Side-chain changes in a minibinder against a bacterial blue copper domain protein

An aspartate stands out among the mostly nonpolar and small polar residues of this site on a bacterial blue (type 1) copper domain-containing protein. It sits on a strand, with leucine, isoleucine and alanine side chains in the surrounding loops. All structures and binding effects described here come from computation, and none has been measured.

The target sequence is: MLNRFRAVFVFLVFCGGSLIAAEHEVGQKNKGFTVESLKIKVGDVVSFPNYDTFYHNVYSLSPTKIFDLGSYSQGKTQKVKFEKPGKITVQCAIHPEMKMTIDVQ

The starting design, a helical minibinder of 86 residues, is: MNINELISEKKKELYEFLKELFKEYGVENAPEKAREIVEKFEEESEEELDEMVDENFKDHLEEIEAKRKIVEAKVLIWQIYHLLNA

In silico complex, binder last:
Amino acid sequence: MLNRFRAVFVFLVFCGGSLIAAEHEVGQKNKGFTVESLKIKVGDVVSFPNYDTFYHNVYSLSPTKIFDLGSYSQGKTQKVKFEKPGKITVQCAIHPEMKMTIDVQ
Amino acid sequence: MNINELISEKKKELYEFLKELFKEYGVENAPEKAREIVEKFEEESEEELDEMVDENFKDHLEEIEAKRKIVEAKVLIWQIYHLLNA
């Protein structure tokens, strides 16, 4: 009995501040990102589903979060967790006009 | 410029970029290692080529400037891969 009560208390304290990370979607459709700019909080996740029939890439050179998700086909999704505040420009390597901005607060 | 010439120019760009990057980080036989990656496009997946780049920077992968330059190399890899499969 006592161990279950302590475990519940520790779990509640441990989980109370960190379980609410939102997930956001920024799609790739018609050679564009479906969202031009997005404001998120530290710890949030962004998914980048490919809705086009051809391959896309998603990358960032911004110091806040540097990544390259490689290439992926229609119906596939890659995700990025953003752990530092700052502004990120997100691009596709193939379609240079494809840009969007993520502002992590 | 036809697609084969564009691919060749992009491969030269990648080779020079990787060679200088490997030299900057003290990678032994930088020209040979850069050439190895550039010659493998028809044999390896994009993911395997990215891993070949990463293997040369194990101690530096979390350094901001190294990470940025490695992603620049990987963007070039993706661009070549796309042209080859266009």

The binder's fourth helix runs from target Leu61 and Ile66, past that aspartate, Asp68, to target Ala93 and Ile94. From the third helix, binder Glu46 hydrogen-bonds to target Ser71. Each round alters the working design, meaning the best binder so far. Residues belong to the binder unless marked as the target's.

Round 1 makes I64T, K67R and V71I in the fourth helix. Ile64 and Lys67 rest against target Ile66, while Val71 nestles among target Leu61, Ile66, Phe67 and Asp68. Computed binding goes down, and no reliable complex emerges. Isoleucine may be too large for the valine's niche, though the other changes could also be responsible.

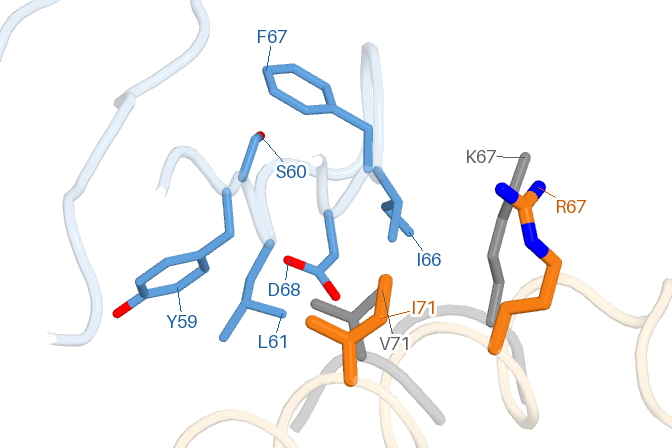
V71I and K67R near target Leu61, Ile66, Phe67 and Asp68, with old side chains in gray, new ones in orange and target residues in blue. These views use one predicted model apiece and draw its polar contacts as dashes; only those that persist from model to model count as bonds in the text.

Round 2 tries R68H alone, at a fourth-helix arginine lying against target Leu61. The result is a steep fall in computed binding, with the binder's placement uncertain. A short, rigid histidine probably cannot cover the leucine as arginine's long, flexible chain does.

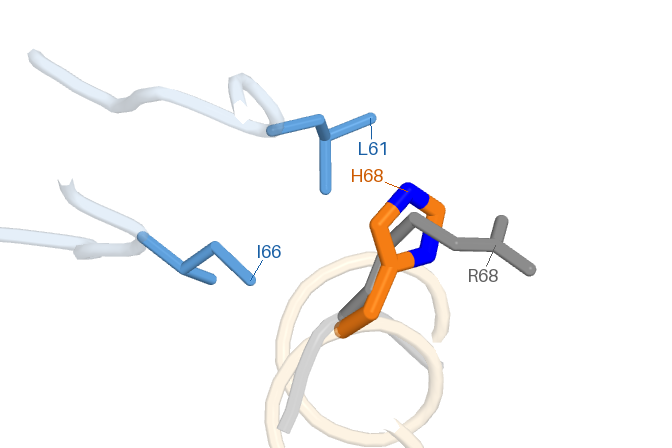
R68H beside target Leu61 and Ile66.

Round 3 combines D50E, R68I and W78F. Asp50, on the third helix, sits near the similarly charged target Asp68, and Arg68 touches target Leu61. Trp78, on the fourth, spreads over target Tyr55, Asn57, Ser71, Ala93 and Ile94. Computed binding drops, leaving no dependable structure to inspect. Glutamate keeps the unfavorable charge while the other replacements reshape packing surfaces, so the cause remains open.

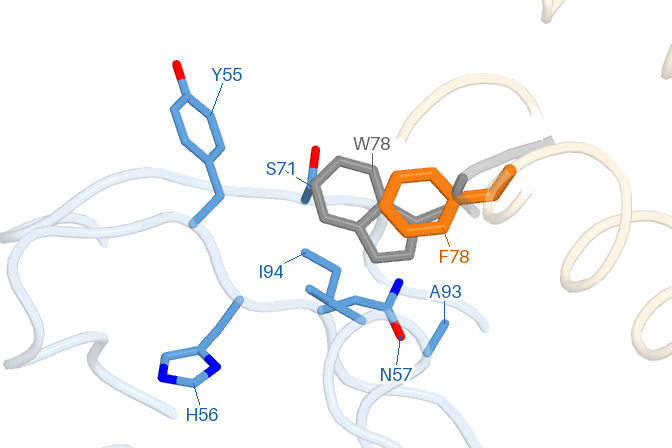
W78F among target Tyr55, Asn57, Ser71, Ala93 and Ile94.

Round 4 brings E16D in the first helix and K58E in a loop, neither in steady contact with the target, along with I64E at the isoleucine touching target Ile66. Computed binding declines. Glu64 only grazes target Pro63 and Ile66, and a carboxylate is plausibly a poor partner for these nonpolar residues, although its effect is not isolated.

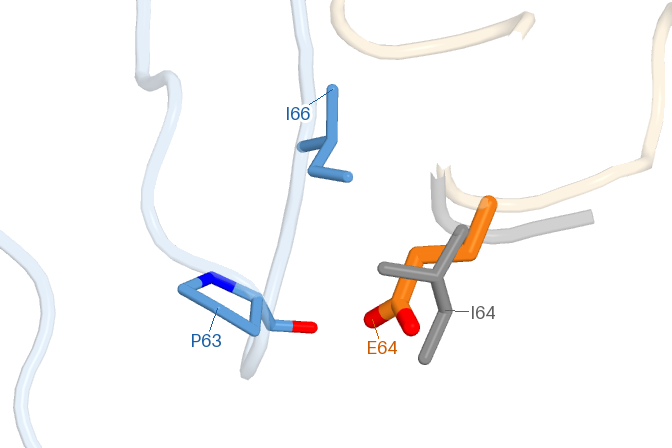
I64E near target Pro63 and Ile66.

Round 5 makes H82A near the end of the fourth helix, where histidine leans on target Ile94. Computed binding goes up sharply, and this becomes the working design. Ala82 still meets that isoleucine, while Lys74 and Trp78 now press against target Asp68, the tryptophan also hydrogen-bonding to it. Lys67, Arg68 and Val71 loosen from target Ile66, Leu61 and Phe67, respectively. The small, helix-favoring alanine seems to let the helix settle differently across the site.

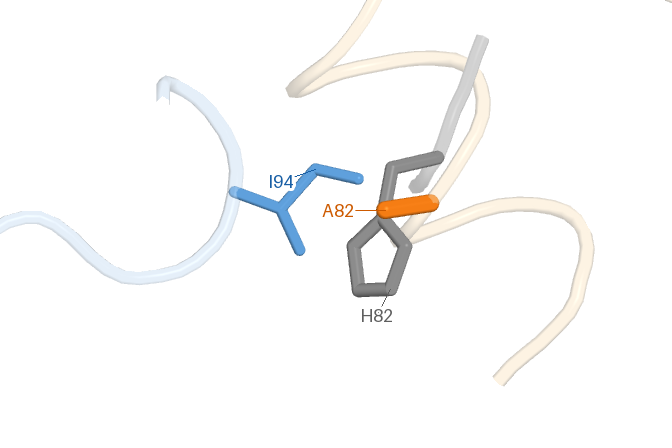
H82A next to target Ile94.

Round 6 introduces I64R, K67S and A82P. Ile64 and Lys67 now just brush target Ile66, and Ala82 contacts target Ile94. There is a large drop in computed binding, and the binder has no trustworthy placement. Proline lacks the backbone hydrogen-bond donor a helix needs, making it a likely but unproven culprit.

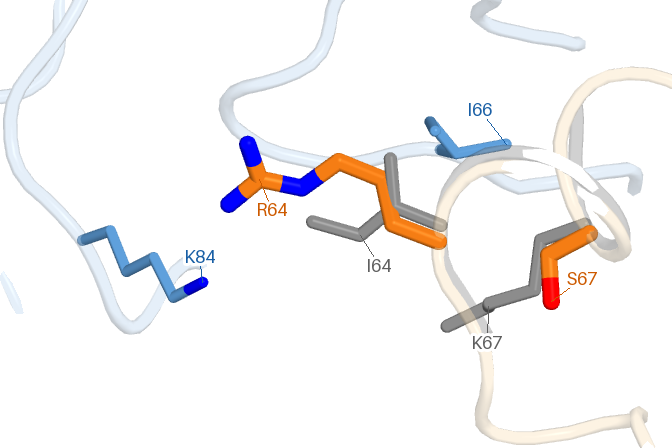
I64R and K67S near target Ile66 and Lys84, with the variant overlaid on the earlier design's pose.

Round 7 tests E51D, shortening a third-helix glutamate that has no lasting target contact. Computed binding goes far down. Asp51 also stays clear of the target, while Lys67 regains target Ile66 and Val71 regains target Phe67. These contacts do not explain the loss, though aspartate's weaker preference for helices might.

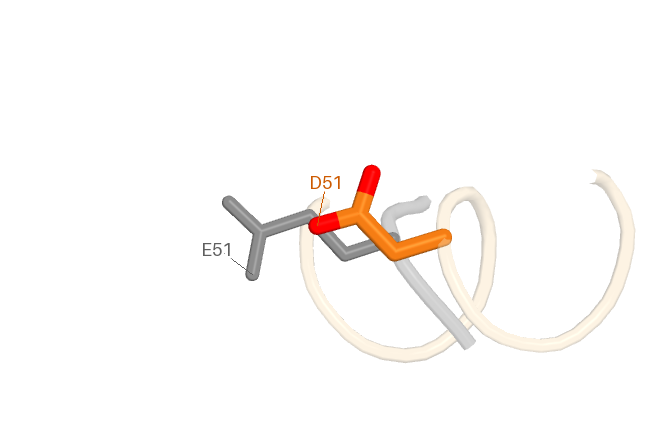
E51D, with no target residue close enough to draw.

Round 8 makes E16D and F22Y in the first helix and F57L in the third, all at positions without steady target contact. Computed binding falls heavily. The new residues remain off the interface, yet Lys74 and Trp78 lose their packing against target Asp68, and Val71 picks up target Phe67. A shift within the binder's own fold could be reaching the binding face.

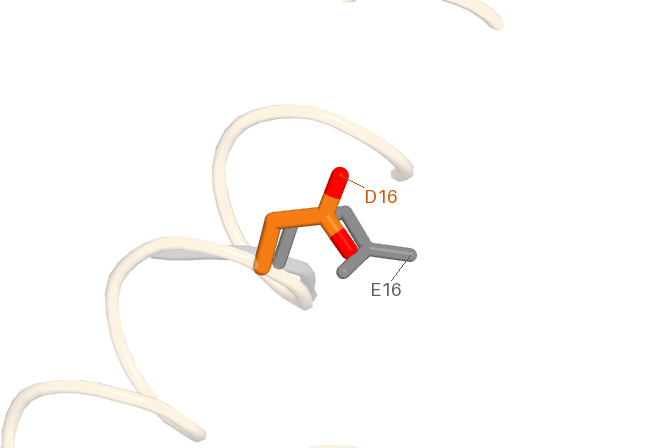
E16D, with no target residue in drawing range.

Round 9 applies I64R, R68E and V75A. Ile64 skims target Ile66, Arg68 skims target Leu61 and Ile66, and Val75, midway along the fourth helix, sits against target Tyr59 and Ala93. Together they send computed binding far down, with no convincing complex. Alanine may leave a gap over the tyrosine, though the altered charges could matter too.

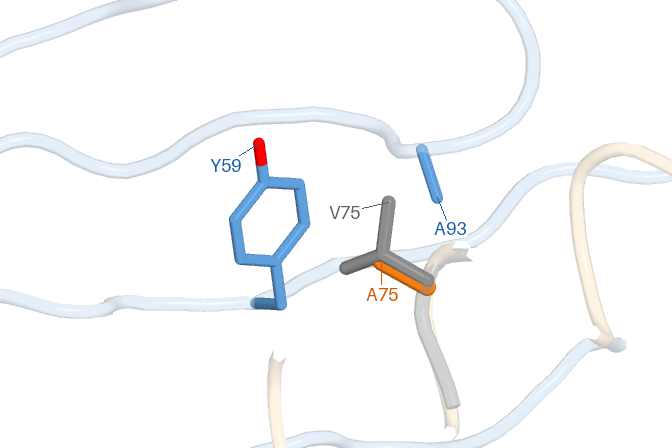
V75A by target Tyr59 and Ala93, with the variant superimposed on the earlier design's pose.

Round 10 consists of D50I, I64W and V75K. Asp50 lies near target Asp68, Ile64 lightly touches target Ile66, and Val75 covers target Tyr59 and Ala93. Computed binding drops steeply, and the docking is unreliable. Putting lysine's charge on a largely nonpolar patch may cost more than removing the repulsion between aspartates could repay.

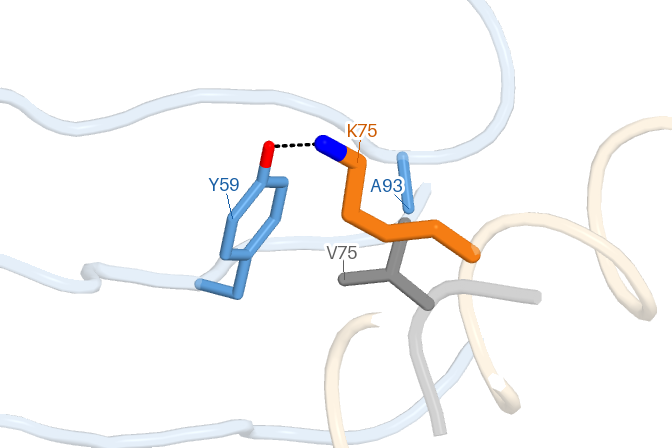
V75K facing target Tyr59 and Ala93.

Round 11 makes F57M, K74Y and W78S. Phe57 is off the interface, Lys74 lies against target Asp68, and Trp78 hydrogen-bonds to that aspartate while covering target Asn57, Gly70, Ser71 and Ala93. Computed binding rises, and all three changes are carried forward. Met57 has no steady target contact, Tyr74 keeps the aspartate contact, and Ser78 hardly reaches the surface. Lys67, Arg68 and Val71 recover their packing with target Ile66, Leu61 and Phe67, while Asp50 and Val71 draw away from target Asp68. Better nonpolar packing and less repulsion may account for the gain, but no single change can be credited.

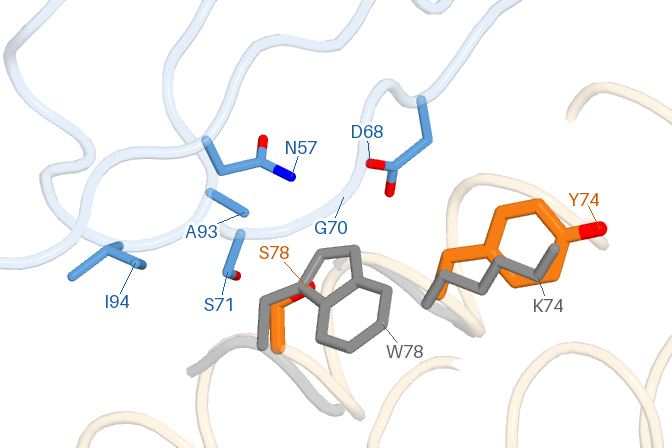
W78S and K74Y near target Asn57, Asp68, Ser71 and Ala93.

Round 12 tries I64V, K67F and E72Y along the fourth helix. Ile64 touches target Pro63 and Ile66, Lys67 touches target Ile66, and Glu72 flanks target Leu61. Computed binding goes down a long way, and no credible arrangement is found. Aromatic rings may crowd places where flexible chains had fitted.

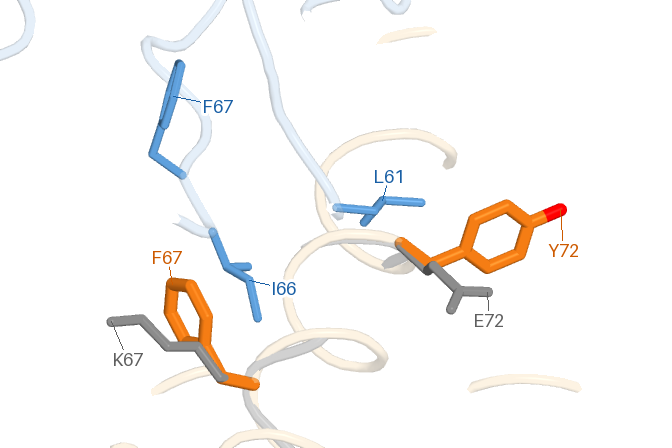
E72Y and K67F by target Leu61, Ile66 and Phe67, with the variant placed on the earlier design's pose.

Round 13 makes S78W, restoring tryptophan where serine only skirts the target around its Asn57 and Ser71. Computed binding is essentially unchanged, so the working design keeps serine. Trp78 recovers its broad footprint and its hydrogen bond to target Asp68, which Val71 also touches again. However, Tyr74 leaves that aspartate, and Glu46 loses its hydrogen bond to target Ser71. Gains and losses appear to cancel, which also suggests that serine alone does not explain round 11.

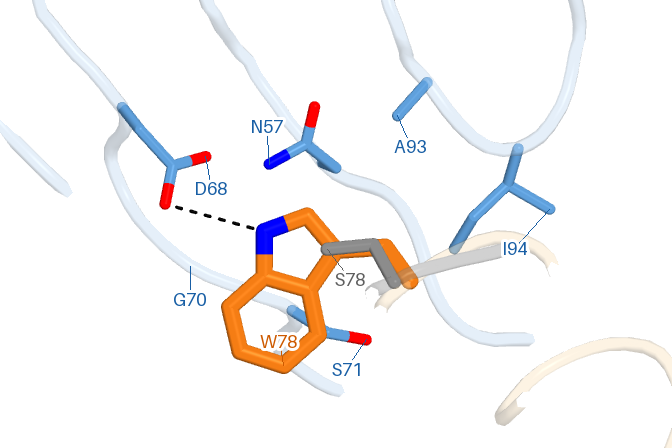
S78W among target Asn57, Asp68, Gly70, Ser71 and Ala93.

Round 14 combines E46P, V71R and E72A. Glu46 bonds to target Ser71, Val71 fits among target Tyr59, Leu61, Ile66 and Phe67, and Glu72 meets target Leu61. Computed binding plunges, and the complex cannot be placed with confidence. A long, charged arginine probably fits badly in the valine's nonpolar niche, and proline may disturb the third helix.

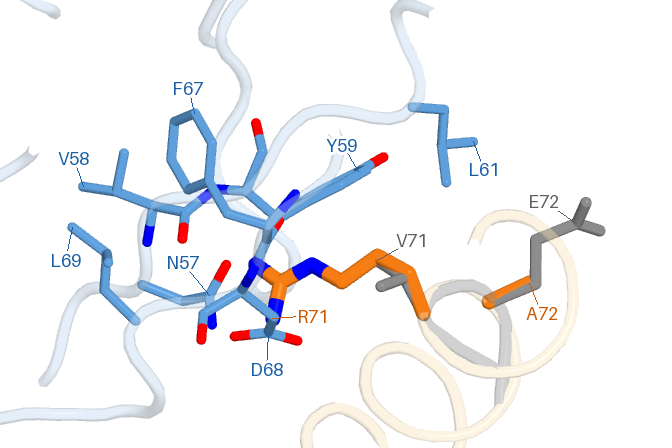
V71R and E72A near target Tyr59, Leu61, Phe67 and Asp68, with the variant overlaid on the earlier design's pose.

Round 15 introduces E46K, K67R and Y74L, at residues contacting target Ser71, Ile66 and Asp68, respectively. A large decrease in computed binding follows. Arg67 and Leu74 keep their predecessors' partners, while Lys46 trades the serine hydrogen bond for a salt bridge to target Asp68. The lost bond may be worth more than an exposed charge pair, although the accompanying changes cloud that comparison.

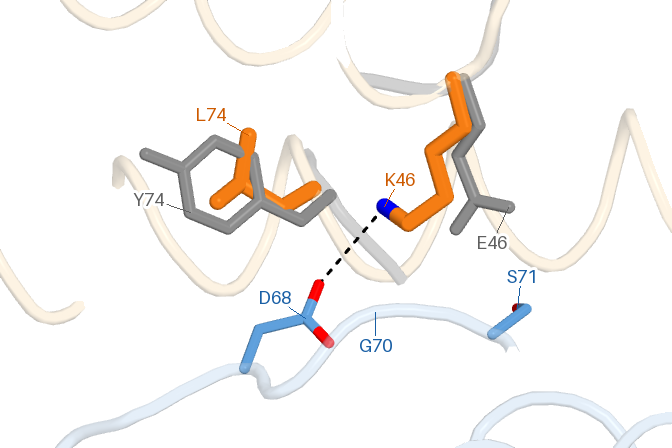
E46K and Y74L beside target Asp68, Gly70 and Ser71.

Round 16 makes V38A, Y74K and S78A. Val38, in the second helix, has no steady target contact, Tyr74 rests on target Asp68, and Ser78 only grazes the site. Computed binding goes up, and the changes join the working design. Ala38 stays off the interface, Lys74 lies against target Asp68, and Ala78 makes only faint contact. Val71 returns to that aspartate, and Asp50 moves near it again. Lysine may offset the local negative charge and alanine may steady the fourth helix, but their contributions are not separated.

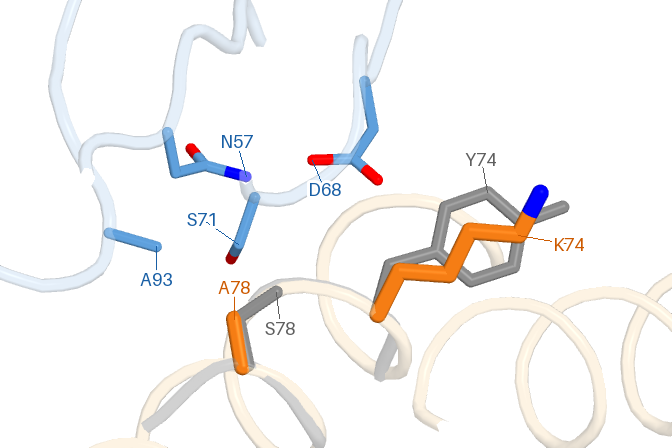
S78A and Y74K near target Asn57, Asp68, Ser71 and Ala93.

Round 17 applies I64K, V71S and K74I. Ile64 brushes target Ile66, Val71 sits among target Tyr59, Leu61, Ile66, Phe67 and Asp68, and Lys74 touches that aspartate. Computed binding falls sharply, with no reliable bound structure. Serine probably fills the nonpolar niche poorly, and losing the positive charge at position 74 could add to the cost.

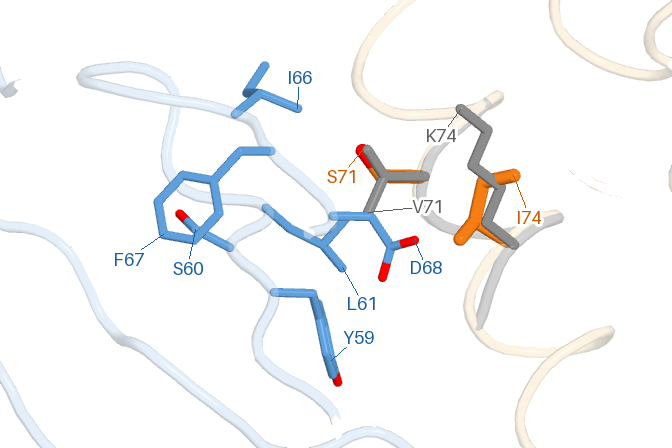
V71S and K74I by target Tyr59, Leu61, Ile66, Phe67 and Asp68, with the variant superimposed on the earlier design's pose.

The best design overall comes from round 16. It differs from the start by V38A, F57M, W78A and H82A, and its computed binding is far higher, with a confidently predicted interface.

Its sequence is: MNINELISEKKKELYEFLKELFKEYGVENAPEKAREIAEKFEEESEEELDEMVDENMKDHLEEIEAKRKIVEAKVLIAQIYALLNA

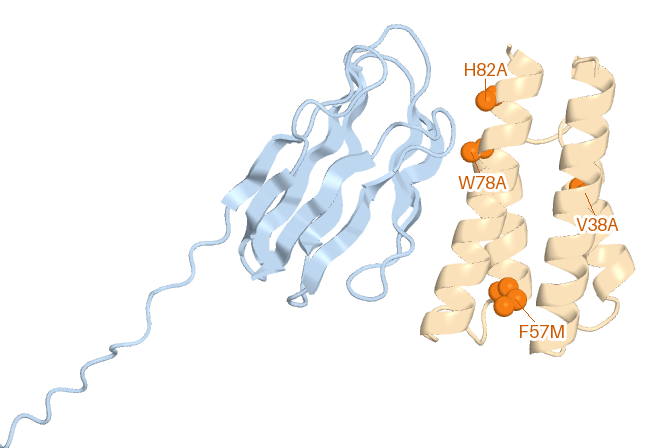
The final complex, with the target in pale blue, the binder in pale orange and side chains that differ from the start as orange spheres.

The predictions favor a helix with compact nonpolar side chains at its center: Val71 among target Tyr59, Leu61, Ile66 and Phe67, and Val75 over target Tyr59 and Ala93. Every variant replacing either valine fares worse, though always with other changes present. Alanine at position 82, against target Ile94, is the clearest single gain. Long, flexible chains suit the flanks, with Lys67 on target Ile66, Arg68 and Glu72 on target Leu61, and Lys74 on target Asp68, where tyrosine is also tolerated. Glu46 hydrogen-bonds to target Ser71, and Gln79 to the backbone of target Ala93. Position 78 can be small, since tryptophan's wider contact brings no predicted advantage over serine.

The predictions argue against histidine at 68 or 82 and, less directly, against polar or charged replacements for the valines, aromatic rings at 67 and 72, and prolines in the contacting helices. They also counsel care away from the interface, where even E51D carries a large computed cost.